# Substitutions at the interface of a thioredoxin minibinder

## The starting interface

The starting design is a 93-residue minibinder modelled against a thioredoxin from Pseudomonadota. All structures and changes in binding described here come from computation, not from measurement.

Target sequence: MADTSVPDFFQRFPMERVTTGELDAELARDDDRIVILFLWGRDCPNCDIAKRQILLTPERFAWPEVRWLHDNVYDDPKMATRFGLHGIPALFVFHRGKKLGRITSWPGADAFVDAVNRQIAATGATA

Starting design: MKILKSFKHKEGDKYVNLEVYEETSDGNVYKVFVLERRKGDKVLPLLVVAPLNSKEDFINALKEAREELKEIGSNLSDEDLLEFFKDALKASQ

Backbone model:
Amino acid sequence: MADTSVPDFFQRFPMERVTTGELDAELARDDDRIVILFLWGRDCPNCDIAKRQILLTPERFAWPEVRWLHDNVYDDPKMATRFGLHGIPALFVFHRGKKLGRITSWPGADAFVDAVNRQIAATGATA
Amino acid sequence: MKILKSFKHKEGDKYVNLEVYEETSDGNVYKVFVLERRKGDKVLPLLVVAPLNSKEDFINALKEAREELKEIGSNLSDEDLLEFFKDALKASQ
């Protein structure tokens, strides 16, 4: 679905859309990658900043060790309830079904990339 | 990177670390809160909150940290957590 704030973001940087009902099955897959779940919605300036910064240097965010999932919490409000969200964007980090942590608001590209690199190193996640 | 406040809380053979530091991205200076758990050299960042520009941002970071600490079963007290954020806010001004 088009997002006029950052047009065609998910065409330009693909992520798998997942709904609340699908999430447990997707996290339970036998997959050694880090899962990053990007939760976003309309009227979210920090979501727009995150998207624009990703599009400036998309190769920095395309780790082979990372599987990107996303959900629009305005279309799927149960996702916000599940995670007790206080705001968006929120990015949740998992490995082998275990929640490792979360990033709320948007810390900027460098801080985000550093945080994910630390998680890859700490878990030993592989593509 | 300039550390504004740092706090380590020991839990057996692990530490829970709280840190607020200044970072530069795209020419802008902003403040970042990190909550992480350490065991030896391994660092597992559990929570990152940024930017911390206003008092309200610090309050929201405190709330997020309380939730994460409860989820992981940390025995870091609410009093120590509050003192950390009070000190970090003061250092940021």

The binder lays its fourth strand alongside a target strand, with backbone hydrogen bonds from L46, V48 and A50 to target R102, T104 and W106. Binder Y30 rests on target P107, while E36, K42 and P45 meet the target helix carrying R118, Q119 and A122. From the binder's first helix, E64 and E67 form salt bridges with target R102, and E68 and E71 with target K99.

Each candidate is made from, and compared with, the working design, meaning the best design so far. Substitutions are always in the binder.

## The paired strand and the acidic helix

The predicted consequence of E36→M/A50→E is weakened binding. Methionine cannot keep the salt bridge from E36 to target R118, and glutamate puts a charge where the small A50 lies against target P107. Either could be costly, but the candidate has no reliable pose to distinguish them.

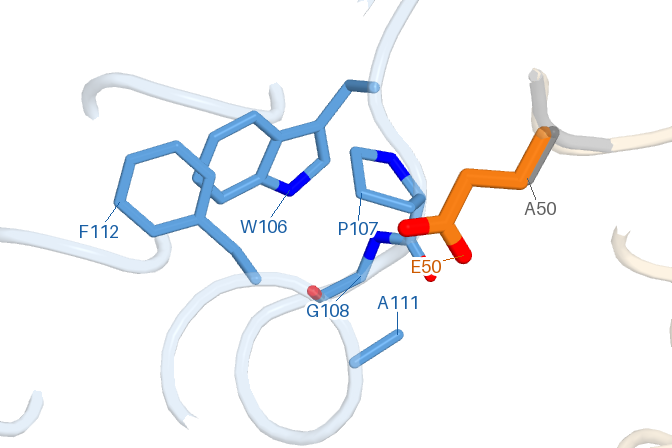
A50→E overlaid on the earlier pose near target W106, P107 and A111, with the old side chain gray, the new one orange and target residues blue. The close-ups each come from a single predicted structure, whose polar contacts are dashed; the text counts only contacts that most of the models share.

The L47→I/E64→I candidate looks, in the model, like a worse binder than the working design. Both original residues engage target R102, L47 by packing and E64 through a salt bridge and a hydrogen bond. The new contacts are uncertain, though losing an acid beside this arginine is a plausible cost.

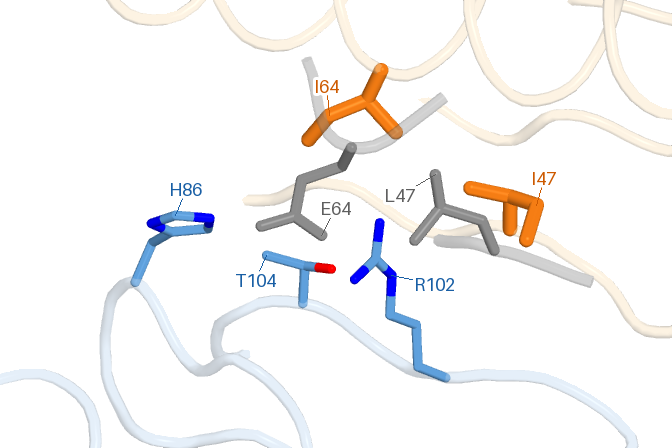
L47→I and E64→I with target H86, R102 and T104.

Given A50→K/E68→W, predicted binding stays about level, and the pair is not kept. K50 only grazes target T104, losing alanine's contacts with W106 and P107. W68 trades a salt bridge with target K99 for packing against K99, G101 and R102, and binder E67 loses its bridge to R102. The broad indole surface may offset these losses.

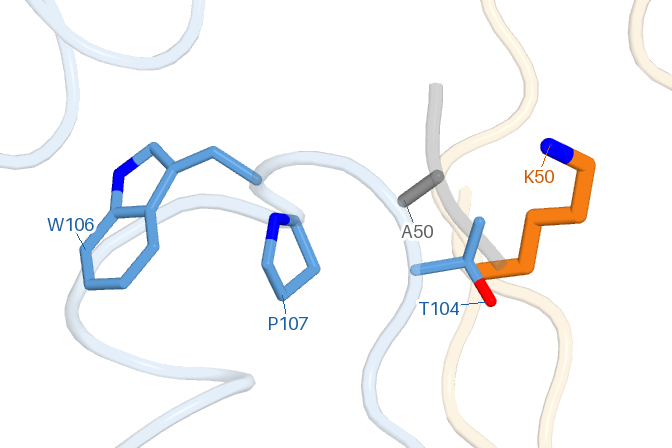
A50→K with target T104, W106 and P107.

Against this target, E64→Q/E67→L is computed to be a worse binder than the working design. It neutralizes both helix glutamates that pair with target R102. No dependable pose emerges, but the result suggests that the arginine favors some negative charge opposite it.

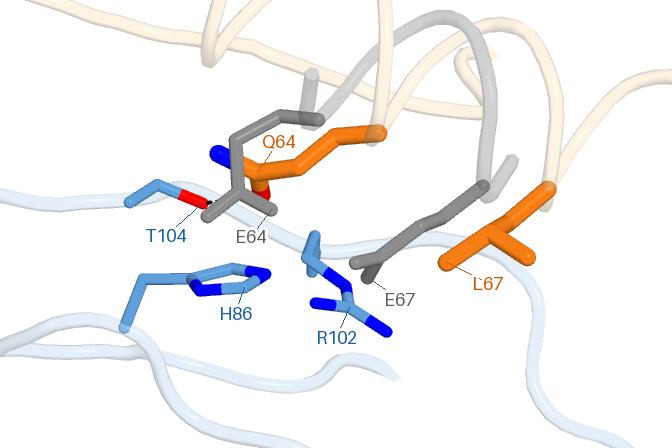
E64→Q and E67→L with target H86, R102 and T104.

The expected consequence of P45→S/L47→W is roughly preserved binding, and the working design stands. P45 originally lies against target R118 and Q119, and L47 against R102. The candidate cannot be placed with confidence, so contacts do not explain why so large a change in shape is tolerated.

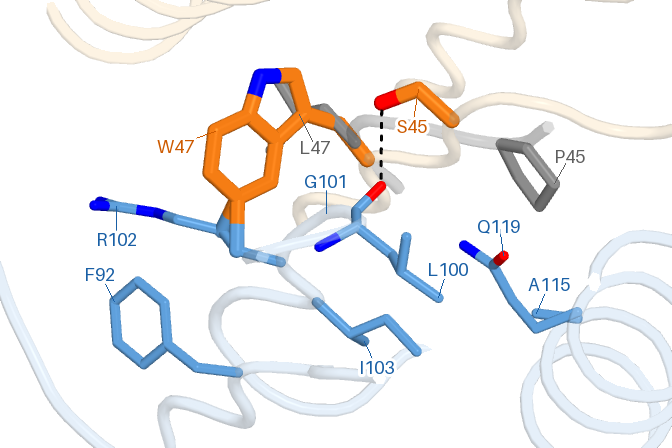
P45→S and L47→W with target L100, R102, I103, A115 and Q119.

The P45→S/E67→Q candidate is modelled as neither a better nor a worse binder, and is set aside. S45 leaves target R118 and Q119 and just brushes L100, while Q67 gives up the R102 salt bridge for marginal contact with H86 and R102. Binder Y30 also stops packing against target P107. In possible compensation, binder E71 now pairs with R102 and L46 settles against Q119.

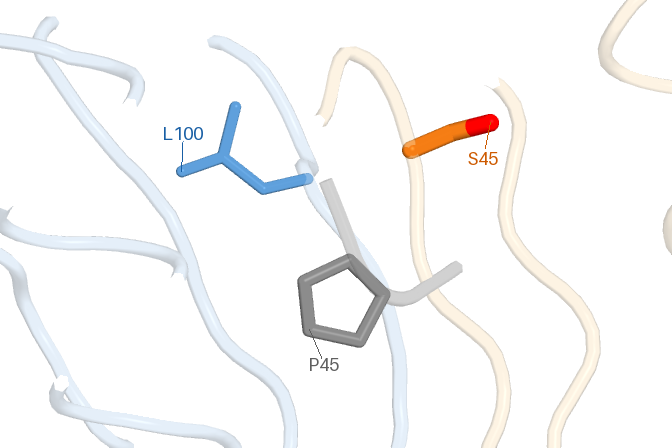
P45→S beside target L100, with the old binder overlaid on the new pose.

## The binder's sheet and the rim of the site

With F7→L, predicted binding rises, and this candidate becomes the working design. Position 7, in the first strand, makes no lasting target contact as either residue. Elsewhere, binder L44 gains packing against target Q119, and P45 against A115. The effect appears indirect, perhaps because the smaller hydrophobic side chain lets the binder settle differently.

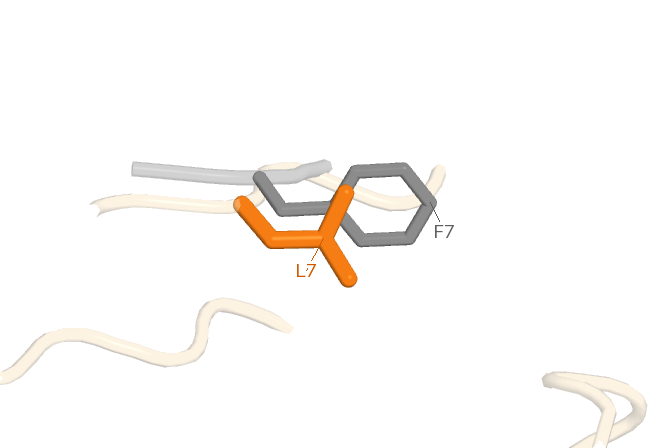
F7→L, with no target residue near enough to be drawn.

V34→K is predicted to make a far worse binder than the working design. V34, in the third strand, has no consistent target contact, and the candidate has no reliable pose, so contacts offer no explanation. A long, charged residue replacing a strand-favoring valine may disturb the binder's own packing.

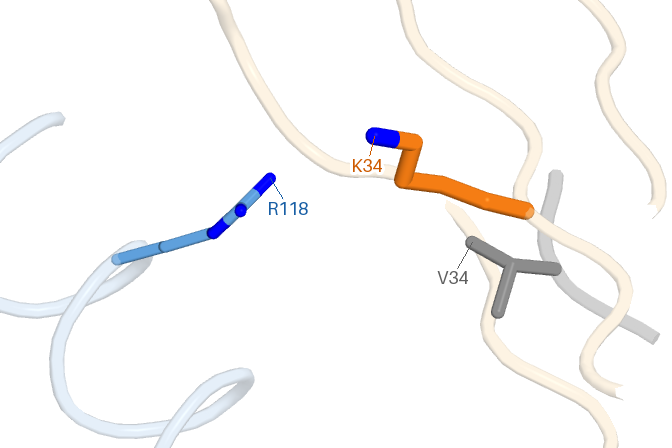
V34→K with target R118.

The computed consequence of E71→D is greatly weakened binding. E71 forms a salt bridge with target K99, and aspartate keeps the charge on a side chain one methylene shorter. Reduced reach or aspartate's poorer fit to a helix could be responsible, although the new geometry is unresolved.

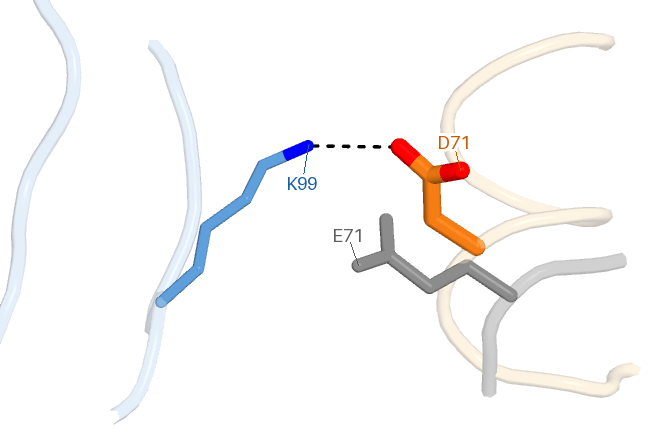
E71→D with target K99.

The Y30→D candidate looks far worse than the working design in predicted binding. The tyrosine lies against target P107 and hydrogen bonds to its backbone, whereas the candidate finds no convincing placement. Aspartate removes the ring and brings negative charge toward the region of target D110, and either could matter.

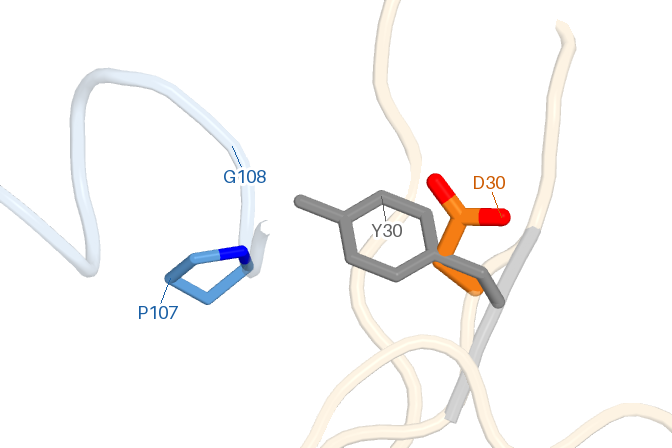
Y30→D with target P107 and G108.

Modelled binding drops sharply with E67→D/E68→S. In the working design, E67 hydrogen bonds to target H86 and pairs with R102, while E68 bridges both K99 and R102. Shortening one acid and removing the other probably undoes this network, but there is no trustworthy pose to confirm it.

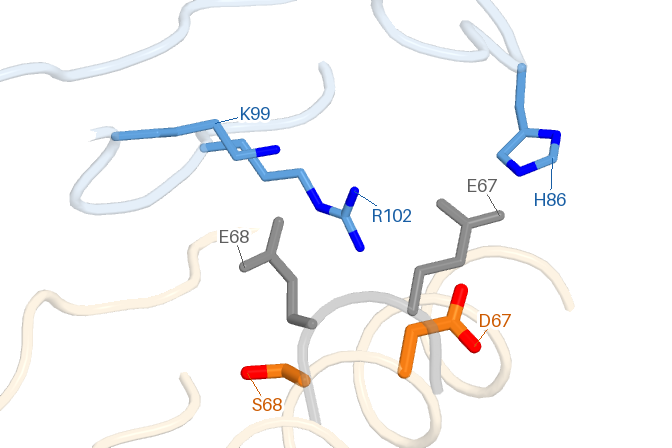
E67→D and E68→S with target H86, K99 and R102.

## The two ends of the paired strand

L46→R is expected to bind the target less well than the working design. The backbone pairing of this loop residue moves from target R102 to L100, and the arginine lies against A115, close to the like charge of R118. Binder L44 loses its packing against target Q119, as does P45 against A115 and Q119. Repulsion and a displaced loop are both plausible causes.

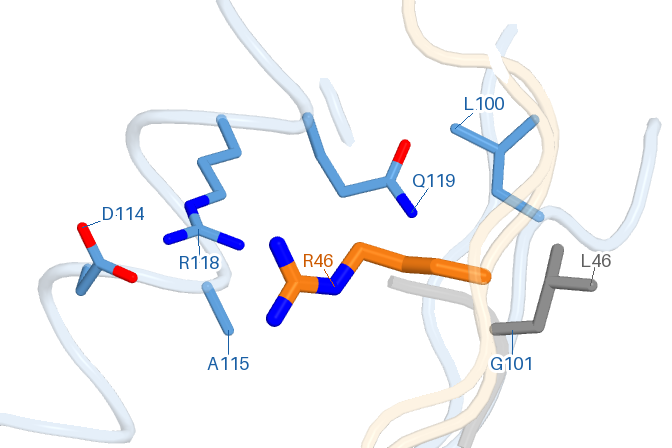
L46→R with target L100, A115, R118 and Q119.

The predicted consequence of Y21→F/A50→V is much weaker binding. Y21 only skims target A111, but A50 makes backbone hydrogen bonds to T104, S105 and W106 and sits against P107. A branched valine might crowd that close approach. With the pose uncertain, loss of the Y21 hydroxyl cannot be excluded as the cause.

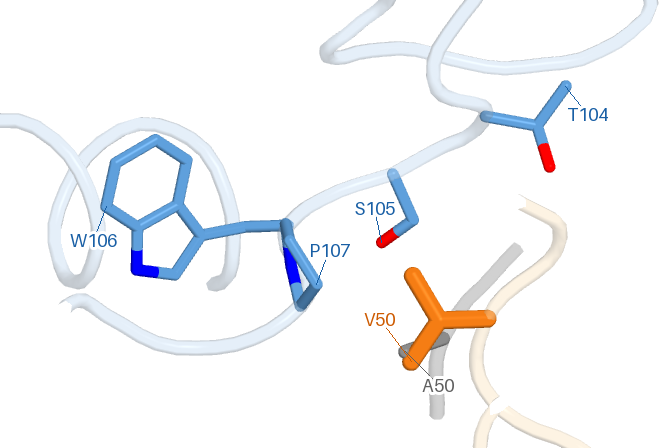
A50→V with target T104, S105, W106 and P107.

The Y30→K/D87→E candidate looks, by prediction, like a far better binder, and becomes the working design. K30 gives up tyrosine's hydrogen bond and packing, and only lightly touches target P107 and G108. Binder position 87, in the second helix, has no stable target contact before or after.

The pose shifts, bringing binder V32 against target A111, E36 against R118 and P45 against T123. P45 leaves target A115 and R118, and L44 leaves Q119. Binder L47 and V49 now supply the strand pairing. Lysine may suit the neighborhood of target D110 better than aspartate does, which would fit both results at position 30, but neither substitution in this pair is tested alone.

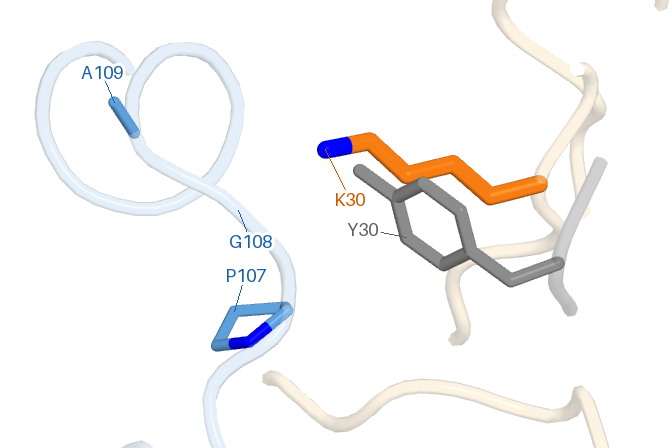
Y30→K with target P107, G108 and A109.

## The target's strand and adjoining helix

Given L46→N/V49→I, computed binding drops steeply. N46 loses the backbone hydrogen bond to target Q119 and hardly reaches K99 and L100. I49 keeps valine's pairing with target R102 and T104 and its packing against I103 and P107, and adds A115. Binder E64 gains a salt bridge to R102, but L47 loses its packing against I103 and A115, and E36 against R118. The larger isoleucine may displace L47, although the loop substitution could also contribute.

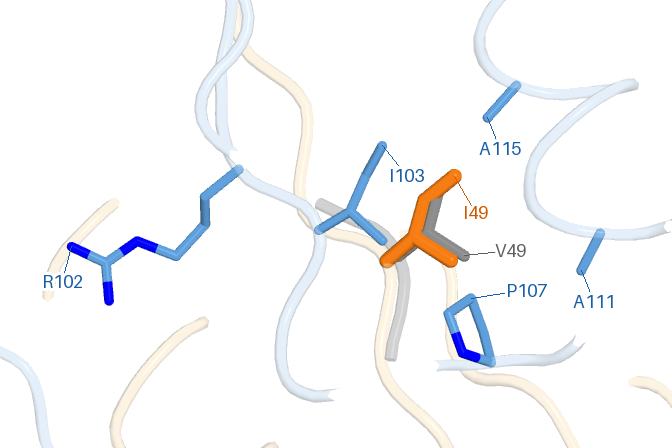
V49→I with target R102, I103, P107 and A115.

E23→K/V32→Y is modelled as a far worse binder than the working design. K23 removes an acid near target D110 but forms no lasting contact of its own. Y32 lies against target P107, where valine lay against A111. Binder P51 moves from W106 and P107 to T104, and E67 loses its hydrogen bond to target H86. Crowding by the tyrosine may outweigh any relief of charge repulsion.

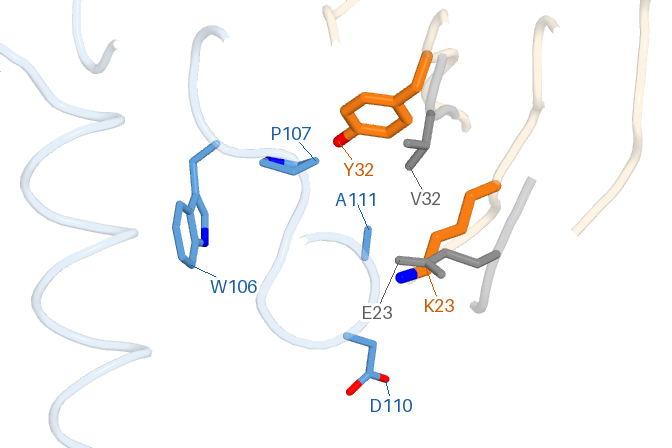
E23→K and V32→Y with target W106, P107, D110 and A111.

The expected consequence of L47→Y is severely weakened binding. Tyrosine retains the backbone pairing with target L100 and R102 and the packing against I103 and Q119, and exchanges A115 for V93, L100 and G101. However, binder E36 loses its packing against target R118, P45 leaves T123, and L46 loses its hydrogen bond to Q119. The ring touches more of the target, yet seems to pry neighboring binder residues off the target helix.

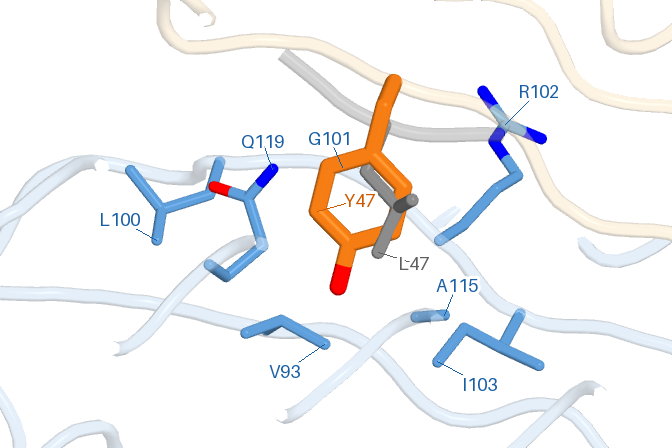
L47→Y with target V93, L100, G101, I103, A115 and Q119.

The P45→V candidate looks like a much worse binder in the model. P45 rests against target T123, and the candidate has no well-defined pose. Proline's rigid backbone may hold the loop in a shape this arrangement needs. Serine is tolerated here in paired substitutions before the shift, so the requirement may depend on the pose, or valine may be a particularly poor fit.

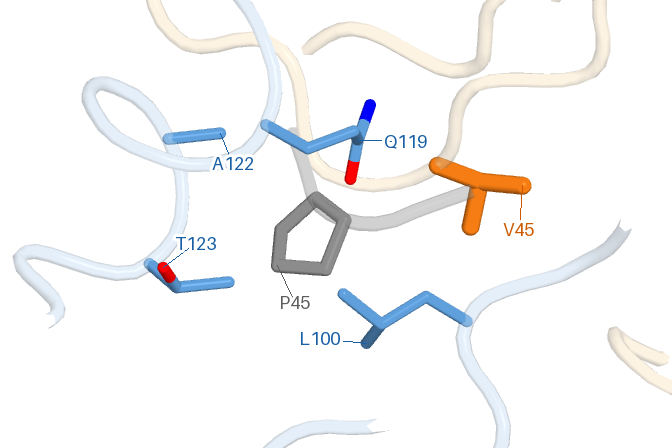
P45→V overlaid on the earlier pose, with target L100, Q119, A122 and T123.

Predicted binding drops with E23→P/E68→D. D68 keeps the salt bridge to target R102 but loses glutamate's packing there and its bridge to K99, consistent with shorter reach. P23 removes the like charge near target D110 without making a steady contact, and binder S25 and D26 gain hydrogen bonds, the former to D110 and the latter to target Q53 and A109. These gains apparently do not cover the losses, which extend to contacts of binder E36, P45 and L46 with the target helix.

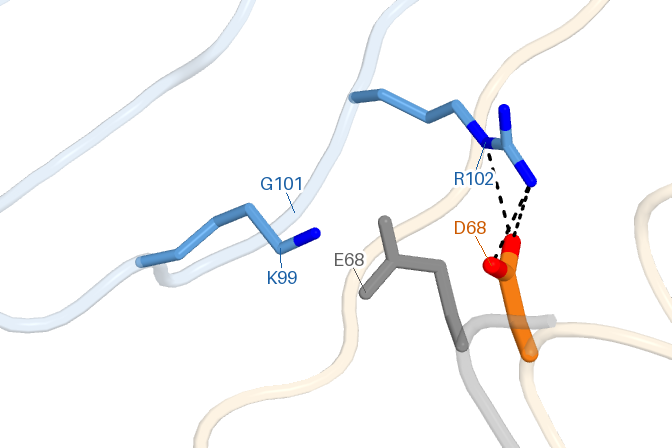
E68→D with target K99, G101 and R102.

## The whole interface

The best design overall carries F7→L/Y30→K/D87→E. It is predicted to bind far better than the starting design, and its interface is modelled with confidence.

Final design: MKILKSLKHKEGDKYVNLEVYEETSDGNVKKVFVLERRKGDKVLPLLVVAPLNSKEDFINALKEAREELKEIGSNLSDEDLLEFFKEALKASQ

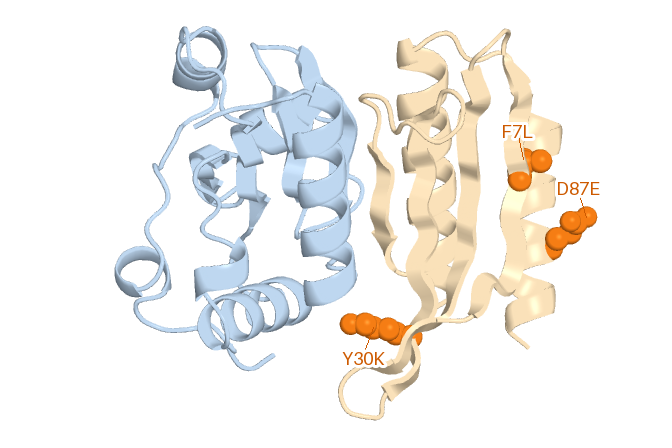
The final complex, with the target pale blue, the binder pale orange and the side chains that differ from the start as orange spheres.

The predictions favor a binder strand that pairs with the backbone of target L100, R102 and T104 and carries moderately sized hydrophobic side chains. Binder L47 fits against target I103, A115 and Q119, V49 against I103 and P107, and P51 against S105, W106 and P107, with V32 covering A111 alongside. In this pose, added bulk is disfavored at position 47, and possibly at 32 and 49, which change only in pairs.

They also favor glutamates on the first helix, with E64, E67, E68 and E71 facing target H86, K99, R102 and T104. Shortening to aspartate is best avoided, most clearly at 71, although glutamine at 67 and tryptophan at 68 are tolerated in pairs in the starting design.

Along the target helix, the favored arrangement keeps an acid at binder position 36 for R118, valine at 43 against R118 and A122, and proline at 45 against T123, and avoids arginine at 46. Among positions with little direct contact, the predictions favor leucine at 7, valine over lysine at 34, and lysine at 30 together with glutamate at 87, while disfavoring aspartate at 30.